Tuning an antibody against a thioesterase domain protein

The target is a thioesterase domain-containing protein, and the sequence used here may be just one domain of it. The site of interest is a patch of helices and loops, with a small contribution from strands, where charged side chains sit among aromatic and aliphatic ones.

Target sequence: MTENNTQHAPVRAAAPTTLTAEEIKAQLTESGIPEHLHPYFPRGLGELIPAMGIKFQELTAERTVATMPVAGNTQPIGLLHGGANVVLAETLGSLSAGVHGGEDLVAVGVDINATHVRPAVSGVVTATCTAVKLGRTLCIHSIDIVDERGRTTCTARITNMLIPRPTA

The binder is an antibody Fv, made of a heavy variable domain (VH) and a light one (VL).

Starting design: VH: QVQLVQSGAEVKKPGASVKVSCKASGYPSVSRKTNWMRQAPGQGLEWMGWIDTFDGETKYADKFQGRVTFTLDTSISTAYMELSRLRSDDTAVYYCARGFQGVPAFAYWGQGTLVTVSS VL: DVVMTQSPLSLPVTLGQPASISCRSSQSLIRSLGNNNLHWYLQKPGQSPQLLIYKAKYRASGVPDRFSGSGSGTDFTLKISRVEAEDVGVYYCMQSVQTPYTFGQGTKLEIK

In silico complex, binder last:
């Protein structure tokens, strides 16, 4: 017996996580990752950054700027999920610390603190990540997230530790 | 964008010291390390070491250990290389260079400083 | 110290023809990210070196696509698909896998 109904598109099955080199290049370019940093992403951006629509305008150890749409990242009442702000802040701080660590060190998260001060209902939020400290073993970044009118929606601080990059 | 401007050519006698400056302008996508290379006339490039602008850590190639000192004046964005007890085989063009942030591929080079050591 | 060996050391080429330069290291240049820490520079007559290729295969900004890099581990190649007059100079490979960073001897490219 066959059902003759239009079905919702299934949640995309977990395909092999290996992207081709061409697919990785396209993903990094579309997401705004500076070309000189592409070697740091041999497997691409993972699943979460693309799924949330995060796009980079700047990416350095000292300053990172990225956007994230509200659409696709809402909580049950239809506002931008507060956790999505935290993922955005985590992403910017971790990548900025990784740039500081270079090829030999990897940034690992220690803690993040975020305060949500205004809801975002629609459009795009912009996060600005600035270095508070870029040390040999610790990186501390401050992240401010604003709506399209420049009003603060979230403020965060993240601490990353730099450790030797694991061998394959 | 990023520019590295070095001090002018110098003529020195054996036994003297020379101090070459490297002033950086531009910013913020470059490596924090300033690398120093030299090139003797008709010869290839030789890495001398680096200085890390975050913490002043230095690394010297063994050949130059004890004769070379790297320093910084961060107030004017300038790195210095001082080479002491000069010999005639220290005659070379000296270069400063910086890479992409986090990558030691040298994307930015100074114009070079000729140091001539002759009696 | 990692020894870098280039061949040929002298490379006369006819304009418009391809050129190929080999660089061999005494040990693997691969680090934990799987990237090859091998870089290519061109020093044109009377100029400072300029970066052409980094991490074995990535072209630096402004470098024409007739330049390409390949290889892995210990054996690397720089190719120029069609040599132009502006390509004259000395080509160096450099490893950055460990200090001291070391250069090949240089390959002088000249137009016949």
């Amino acid at each position: 017996m066959t059902e003759n109904n239009t079905q919702h598109a299934p949640v995309r099955a977990a395909a092999p996580t290996t992207l081709t080199a061409e697919e990785i290049k396209a993903q990094l370019t579309e997401s705004g990752i500076p070309e000189h940093l592409h070697p740091y992403f041999p497997r691409g951006l993972g699943e979460l950054i693309p799924a949330m629509g995060i796009k980079f305008q700047e990416l350095t150890a000292e300053r990172t700027v990225a956007t994230m749409p509200v659409a696709g990242n809402t909580q049950p009442i239809g506002l931008l999920h507060g956790g999505a702000n935290v993922v955005l802040a985590e992403t910017l701080g971790s990548l900025s610390a990784g740039v500081h660590g270079g090829e030999d060190l990897v940034a690992v998260g220690v803690d993040i603190n975020a305060t949500h001060v205004r809801p975002a209902v629609s459009g795009v939020v912009t996060a600005t990540c600035t270095a508070v400290k870029l040390g040999r073993t610790l990186c501390i970044h401050s992240i401010d997230i604003v709506d399209e009118r420049g009003r603060t929606t979230c403020t965060a601080r993240i601490t990353n530790m730099l450790i030797p990059r694991p061998t394959a | 964008q990023v520019q590295l401007v070095q001090s002018g050519a110098e003529v020195k006698k054996p036994g003297a010291s020379v101090k070459v400056s490297c002033k950086a302008s531009g910013y913020p996508s470059v490596s924090r390390k300033t690398n120093w290379m030299r090139q003797a006339p008709g010869q290839g490039l030789e890495w001398m070491g680096w200085i890390d602008t975050f913490d002043g850590e230095t690394k010297y190639a063994d050949k130059f250990q004890g004769r070379v000192t790297f320093t910084l004046d961060t107030s004017i964005s300038t790195a210095y290389m001082e080479l002491s007890r000069l010999r005639s085989d220290d005659t070379a063009v000296y270069y400063c260079a910086r890479g992409f942030q986090g990558v030691p591929a040298f994307a930015y080079w100074g114009q070079g400083t000729l140091v001539t050591v002759s009696s | 110290d990692v020894v870098m060996t280039q061949s040929p050391l002298s490379l006369p080429v006819t304009l418009g023809q391809p050129a190929s330069i080999s660089c061999r290291s005494s040990q693997s240049l691969i680090r934990s990210l799987g990237n090859n820490n091998l870089h290519w520079y061109l020093q044109k007559p009377g100029q400072s070196p300029q970066l052409l290729i980094y991490k074995a295969k990535y072209r630096a900004s402004g470098v024409p696509d007739r330049f390409s890099g390949s290889g892995s581990g210990t054996d690397f190649t720089l190719k120029i698909s069609r040599v132009e007059a502006e390509d004259v100079g000395v080509y160096y490979c450099m490893q950055s896998v460990q200090t001291p960073y070391t250069f090949g001897q240089g390959t002088k490219l000249e137009i016949k």

Numbering runs sequentially along each chain and follows no antibody scheme. Binder residues carry a VH or VL label, and unlabelled residues belong to the target. The site takes in much of E35 to P42, E58 to E62 and G98 to D104, along with L134 to R136 and R165.

All structures and outcomes here are computed predictions, and none has been tested in the lab. Each design adds mutations to the best one so far, called the working design, and is compared with it. At first that is the starting Fv, which cannot be placed on the target with confidence.

1. VH F100I in CDR-H3, paired with VL Y58K in CDR-L2, ranks lower than the starting design. Both mutations remove an aromatic ring, one for a branched aliphatic side chain and the other for a positive charge. Neither complex is modelled reliably enough for contacts to explain the result, and the pair is dropped.

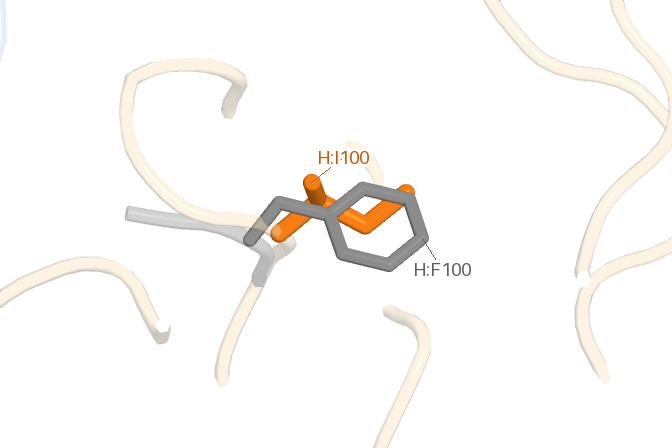
VH F100I, with the old binder laid onto the new pose, the old side chain gray and the new one orange; target residues, otherwise blue, are too distant to be drawn. Here and below, any dashes link polar atoms that lie close in one sampled model; a bond that most other predictions lack is treated as absent in the text.

2. With VH F100E and VL K55G, computed binding goes down. CDR-H3 trades a ring for an acid while CDR-L2 loses a lysine, so the binding surface becomes more negative. The placement is still uncertain, which leaves the cause open, and neither mutation is kept.

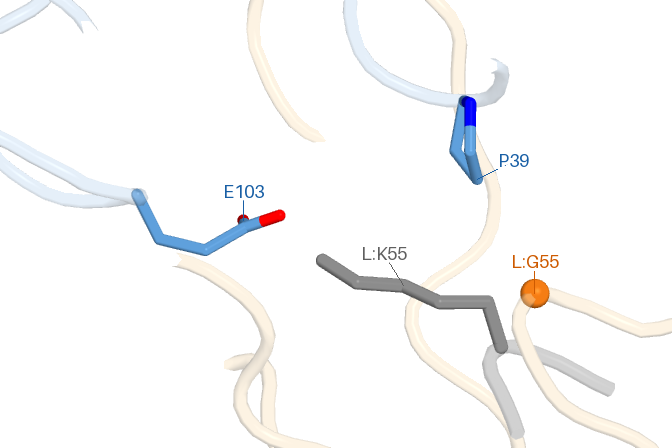
VL K55G, shown with target residues P39 and E103.

3. VL S32E, on its own, is expected to reduce affinity. It replaces a small, neutral side chain in CDR-L1 with a longer, negative one. The loss belongs to this mutation, but there is no trustworthy geometry to say whether size or charge matters more. The serine stays.

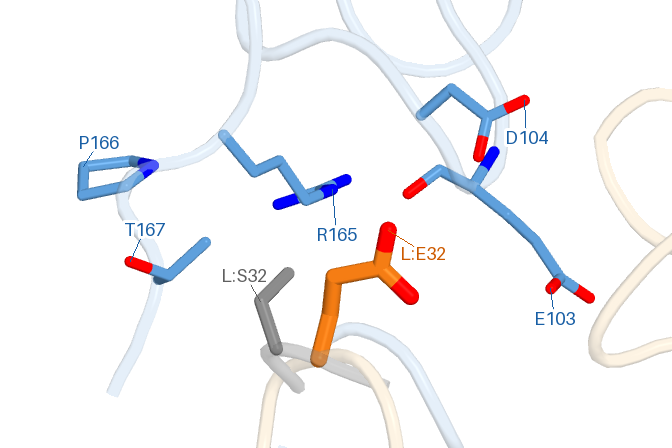
VL S32E, with target residues including E103, D104 and R165.

4. VH Q101R comes out behind in the prediction. Glutamine can both donate and accept hydrogen bonds through its side chain, whereas arginine is a longer, positively charged donor. With the binder's position unresolved, no particular contact of CDR-H3 can be blamed. The working design is unchanged.

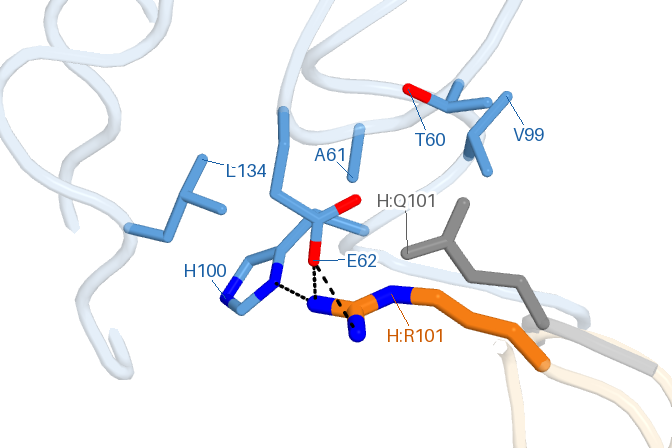
VH Q101R, with target residues including T60, A61, E62 and V99.

5. Combining VH S29Y with VL Y58E is expected to hurt. CDR-H1 gains a bulky ring, and CDR-L2 gives one up for an acid. The modelled complexes are too uncertain to separate these effects, and both mutations are set aside.

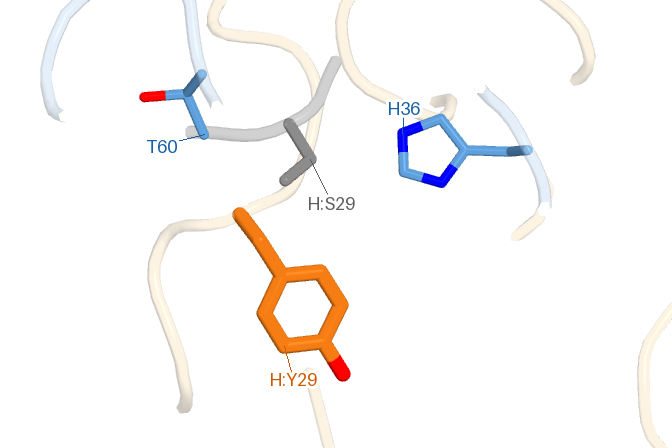
VH S29Y, shown with target residues H36 and T60.

6. The design carrying VL R31N and VL N35W ranks lower. Both lie in CDR-L1, which loses a positive charge and swaps a small amide for a large indole. No dependable contacts are available to explain the drop, and the loop keeps its starting sequence.

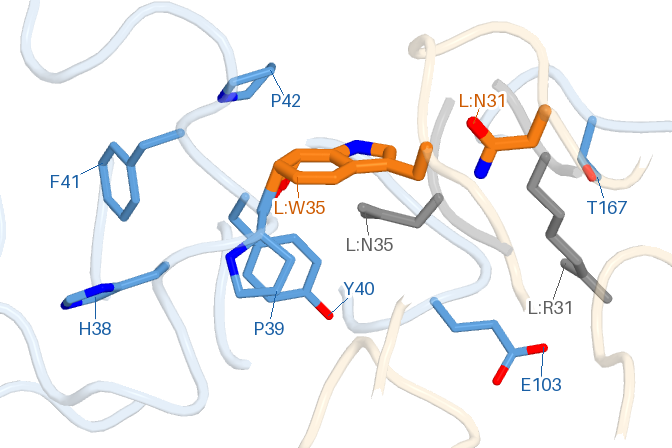
VL N35W and VL R31N, with target residues including P39, Y40, P42 and E103.

7. Computed binding goes down with VH Q101G and VL Y58L. Glycine removes a side chain and may loosen CDR-H3, while leucine lacks tyrosine's ring and hydroxyl. Either could matter, but the binder still has no settled position from which to judge. Neither is carried forward.

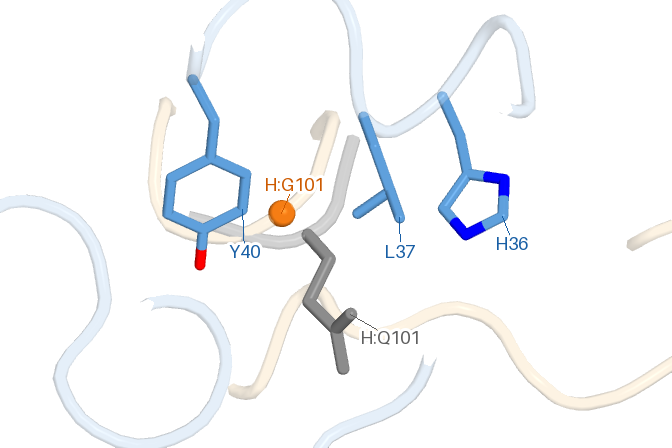
VH Q101G, with the old binder laid onto the new pose and target residues H36, L37 and Y40 drawn.

8. VH D55N together with VL L33I comes out behind in the prediction. These are conservative changes, neutralizing an acid in CDR-H2 and moving a side chain's branch point in CDR-L1. The uncertain structures offer no explanation, so the starting Fv remains the working design.

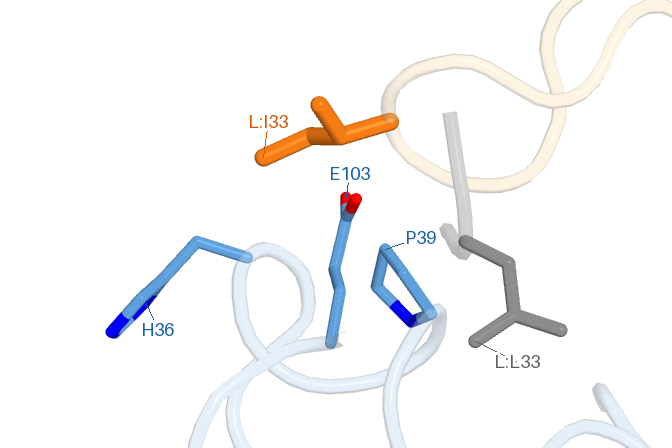
VL L33I, with the old binder laid onto the new pose and target residues H36, P39 and E103 drawn.

9. With VH S29T and VH F54L, computed binding goes up. The Fv can now be placed well enough to read its contacts. VH T29 in CDR-H1 makes no consistent contact with the target, and VH L54 in CDR-H2 only grazes H100 and L134. The smaller leucine may let the loop settle where phenylalanine does not, but such light contacts explain little, and neither mutation can take the credit alone. Both enter the working design.

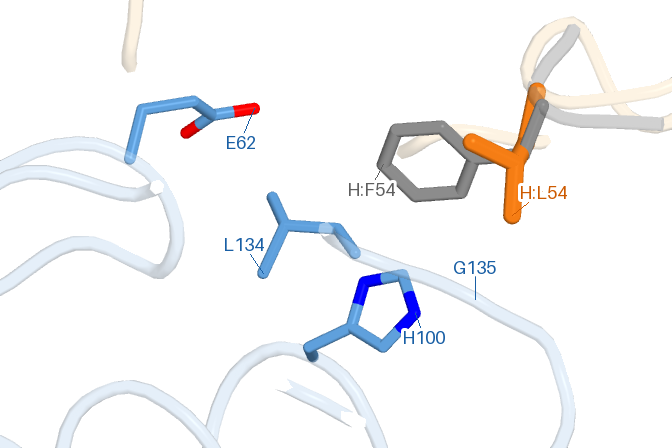
VH F54L, shown with target residues E62, H100, L134 and G135.

10. VL R31K is expected to enhance affinity. The arginine in CDR-L1 rests against E103 and forms a salt bridge with D104, and lysine does the same. A positive side chain suits this acidic target loop, though the unchanged contacts do not reveal why lysine is preferred. The mutation is kept.

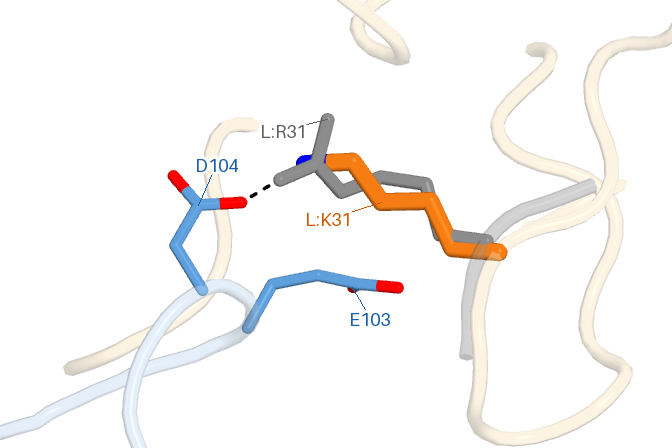
VL R31K, shown with target residues E103 and D104.

11. VH F100Y ranks higher than the working design. The CDR-H3 ring lies against H36 before and after, and no hydrogen bond to the target appears for the added hydroxyl. Elsewhere, VH L54 now settles against H100 and VL L33 against P42, so the benefit may come from a subtle reseating of the Fv. The tyrosine is carried forward.

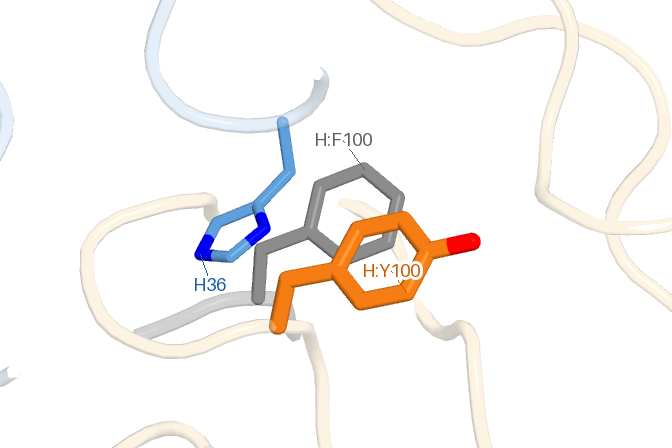
VH F100Y, shown with target residue H36.

12. VH T29S with VH G102M comes out far ahead in the prediction. The first restores the starting serine, which sits against T60 where threonine only brushes it. In CDR-H3, VH G102 offers just a backbone hydrogen bond to Y40. Methionine keeps that bond and adds contact with L37, Y40, V99 and the target's own G102 and E103. Meanwhile VH L54 reaches R136, and hydrogen bonds from VH R32 to H100 and from VL N37 to E103 are lost. A flexible, nonpolar side chain filling a largely hydrophobic space is a plausible reason for the large gain, although neither mutation is tested alone. Both join the working design.

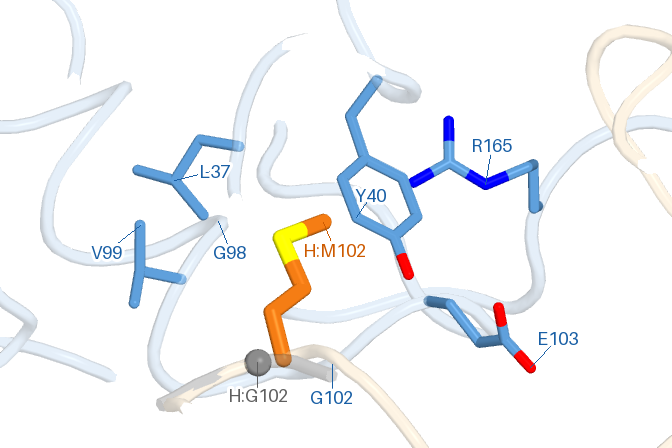
VH G102M, with target residues including L37, Y40, V99, G102 and E103.

13. VL L33F is expected to help. Leucine and phenylalanine touch the same residues from CDR-L1, namely Y40, P42 and R165, but a broad, flat ring may fit better against tyrosine, proline and arginine. CDR-H3 contacts shift too, as VH Q101 gains packing with T60 and A61, and VH V103 with Y40. In exchange, VH L54 loses R136 and VH M102 loses E103. The phenylalanine is kept.

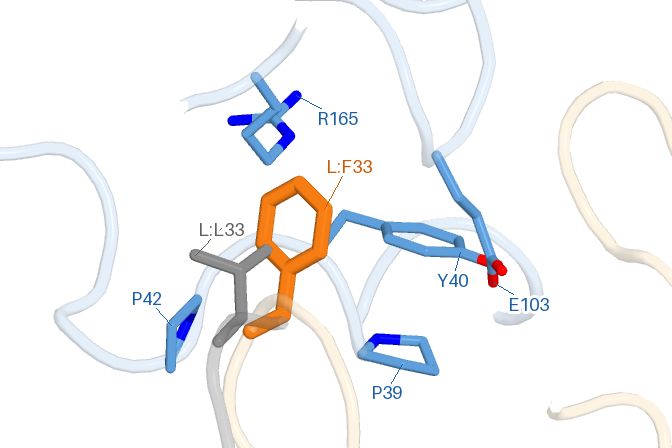
VL L33F, with target residues including Y40, P42 and R165.

14. With VH E57M and VH Q101M, computed binding goes down sharply. In CDR-H2, the salt bridge from VH E57 to R136 becomes a simple packing contact. In CDR-H3, methionine still touches T60 and V99, but it gives up glutamine's packing against A61 and its hydrogen bonds to E62 and the A61 backbone. VH D52 picks up a salt bridge with R136, which does not rescue the design. The likely lesson is that nonpolar bulk is a poor substitute for matched polar partners, though the loss cannot be divided between the mutations. Both are dropped.

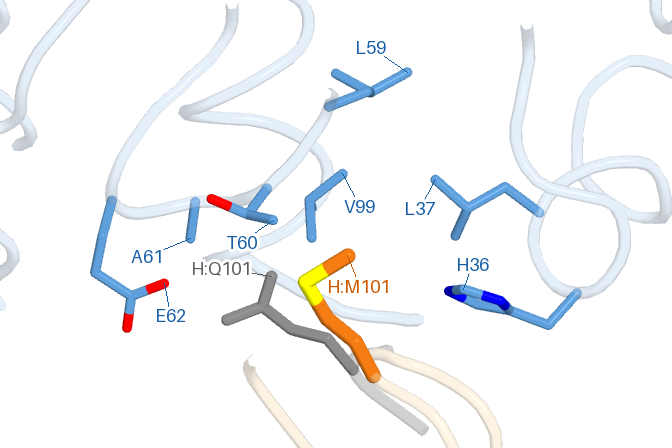
VH Q101M, with target residues including T60, A61, E62 and V99.

Design 13 is the best overall. It ranks far higher than the start and has a confidently predicted interface. It carries VH F54L, VH F100Y, VH G102M, VL R31K and VL L33F, with VH S29 back as it began.

Final design: VH: QVQLVQSGAEVKKPGASVKVSCKASGYPSVSRKTNWMRQAPGQGLEWMGWIDTLDGETKYADKFQGRVTFTLDTSISTAYMELSRLRSDDTAVYYCARGYQMVPAFAYWGQGTLVTVSS VL: DVVMTQSPLSLPVTLGQPASISCRSSQSLIKSFGNNNLHWYLQKPGQSPQLLIYKAKYRASGVPDRFSGSGSGTDFTLKISRVEAEDVGVYYCMQSVQTPYTFGQGTKLEIK

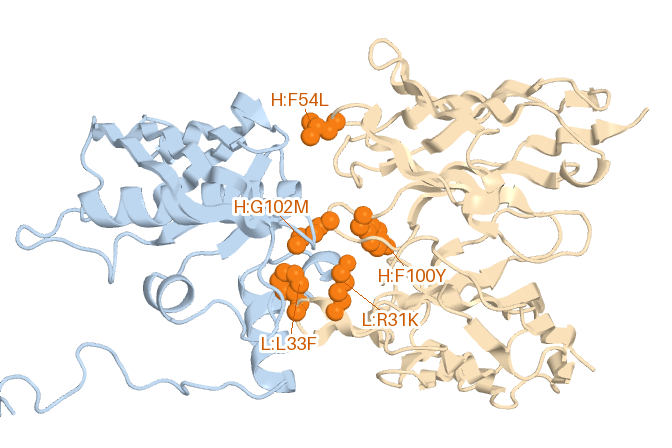
The whole final complex, with the target pale blue, the binder pale orange and the side chains that differ from the start as orange spheres.

So what does this target want from a binder? The predictions favor hydrophobic and aromatic side chains around Y40 and its neighbors. VH M102 reaches L37, Y40 and V99, while VH Y100 and VH V103 cover H36. From the light chain, VL F33 meets Y40, P42 and R165, and VL Y58 lies against P39. Farther along the site, leucine at VH 54 fits against H100 and G135.

Around that core, the predictions favor complementary charges and hydrogen bonds. Positive VL K31 and VL K55 pair with D104 and E103, respectively, and acidic VH D55 and VH E57 pair with R136. The amide of VH Q101 suits E62 and the A61 backbone, while VH R32, VL N35 and framework residue VL Y54 bond to the target backbone at H100, P39 and E35.

The changes to avoid are mostly those that strip away these polar partners or rings. Every design replacing VH Q101 or VL Y58, or removing the ring at VH 100, ranks lower, as does the one with an acid at VL 32. Much of that evidence comes from paired mutations in uncertain complexes, so it is a guide rather than a rule. On balance, the predictions favor adding nonpolar bulk near Y40 while keeping the surrounding salt bridges and the glutamine at VH 101.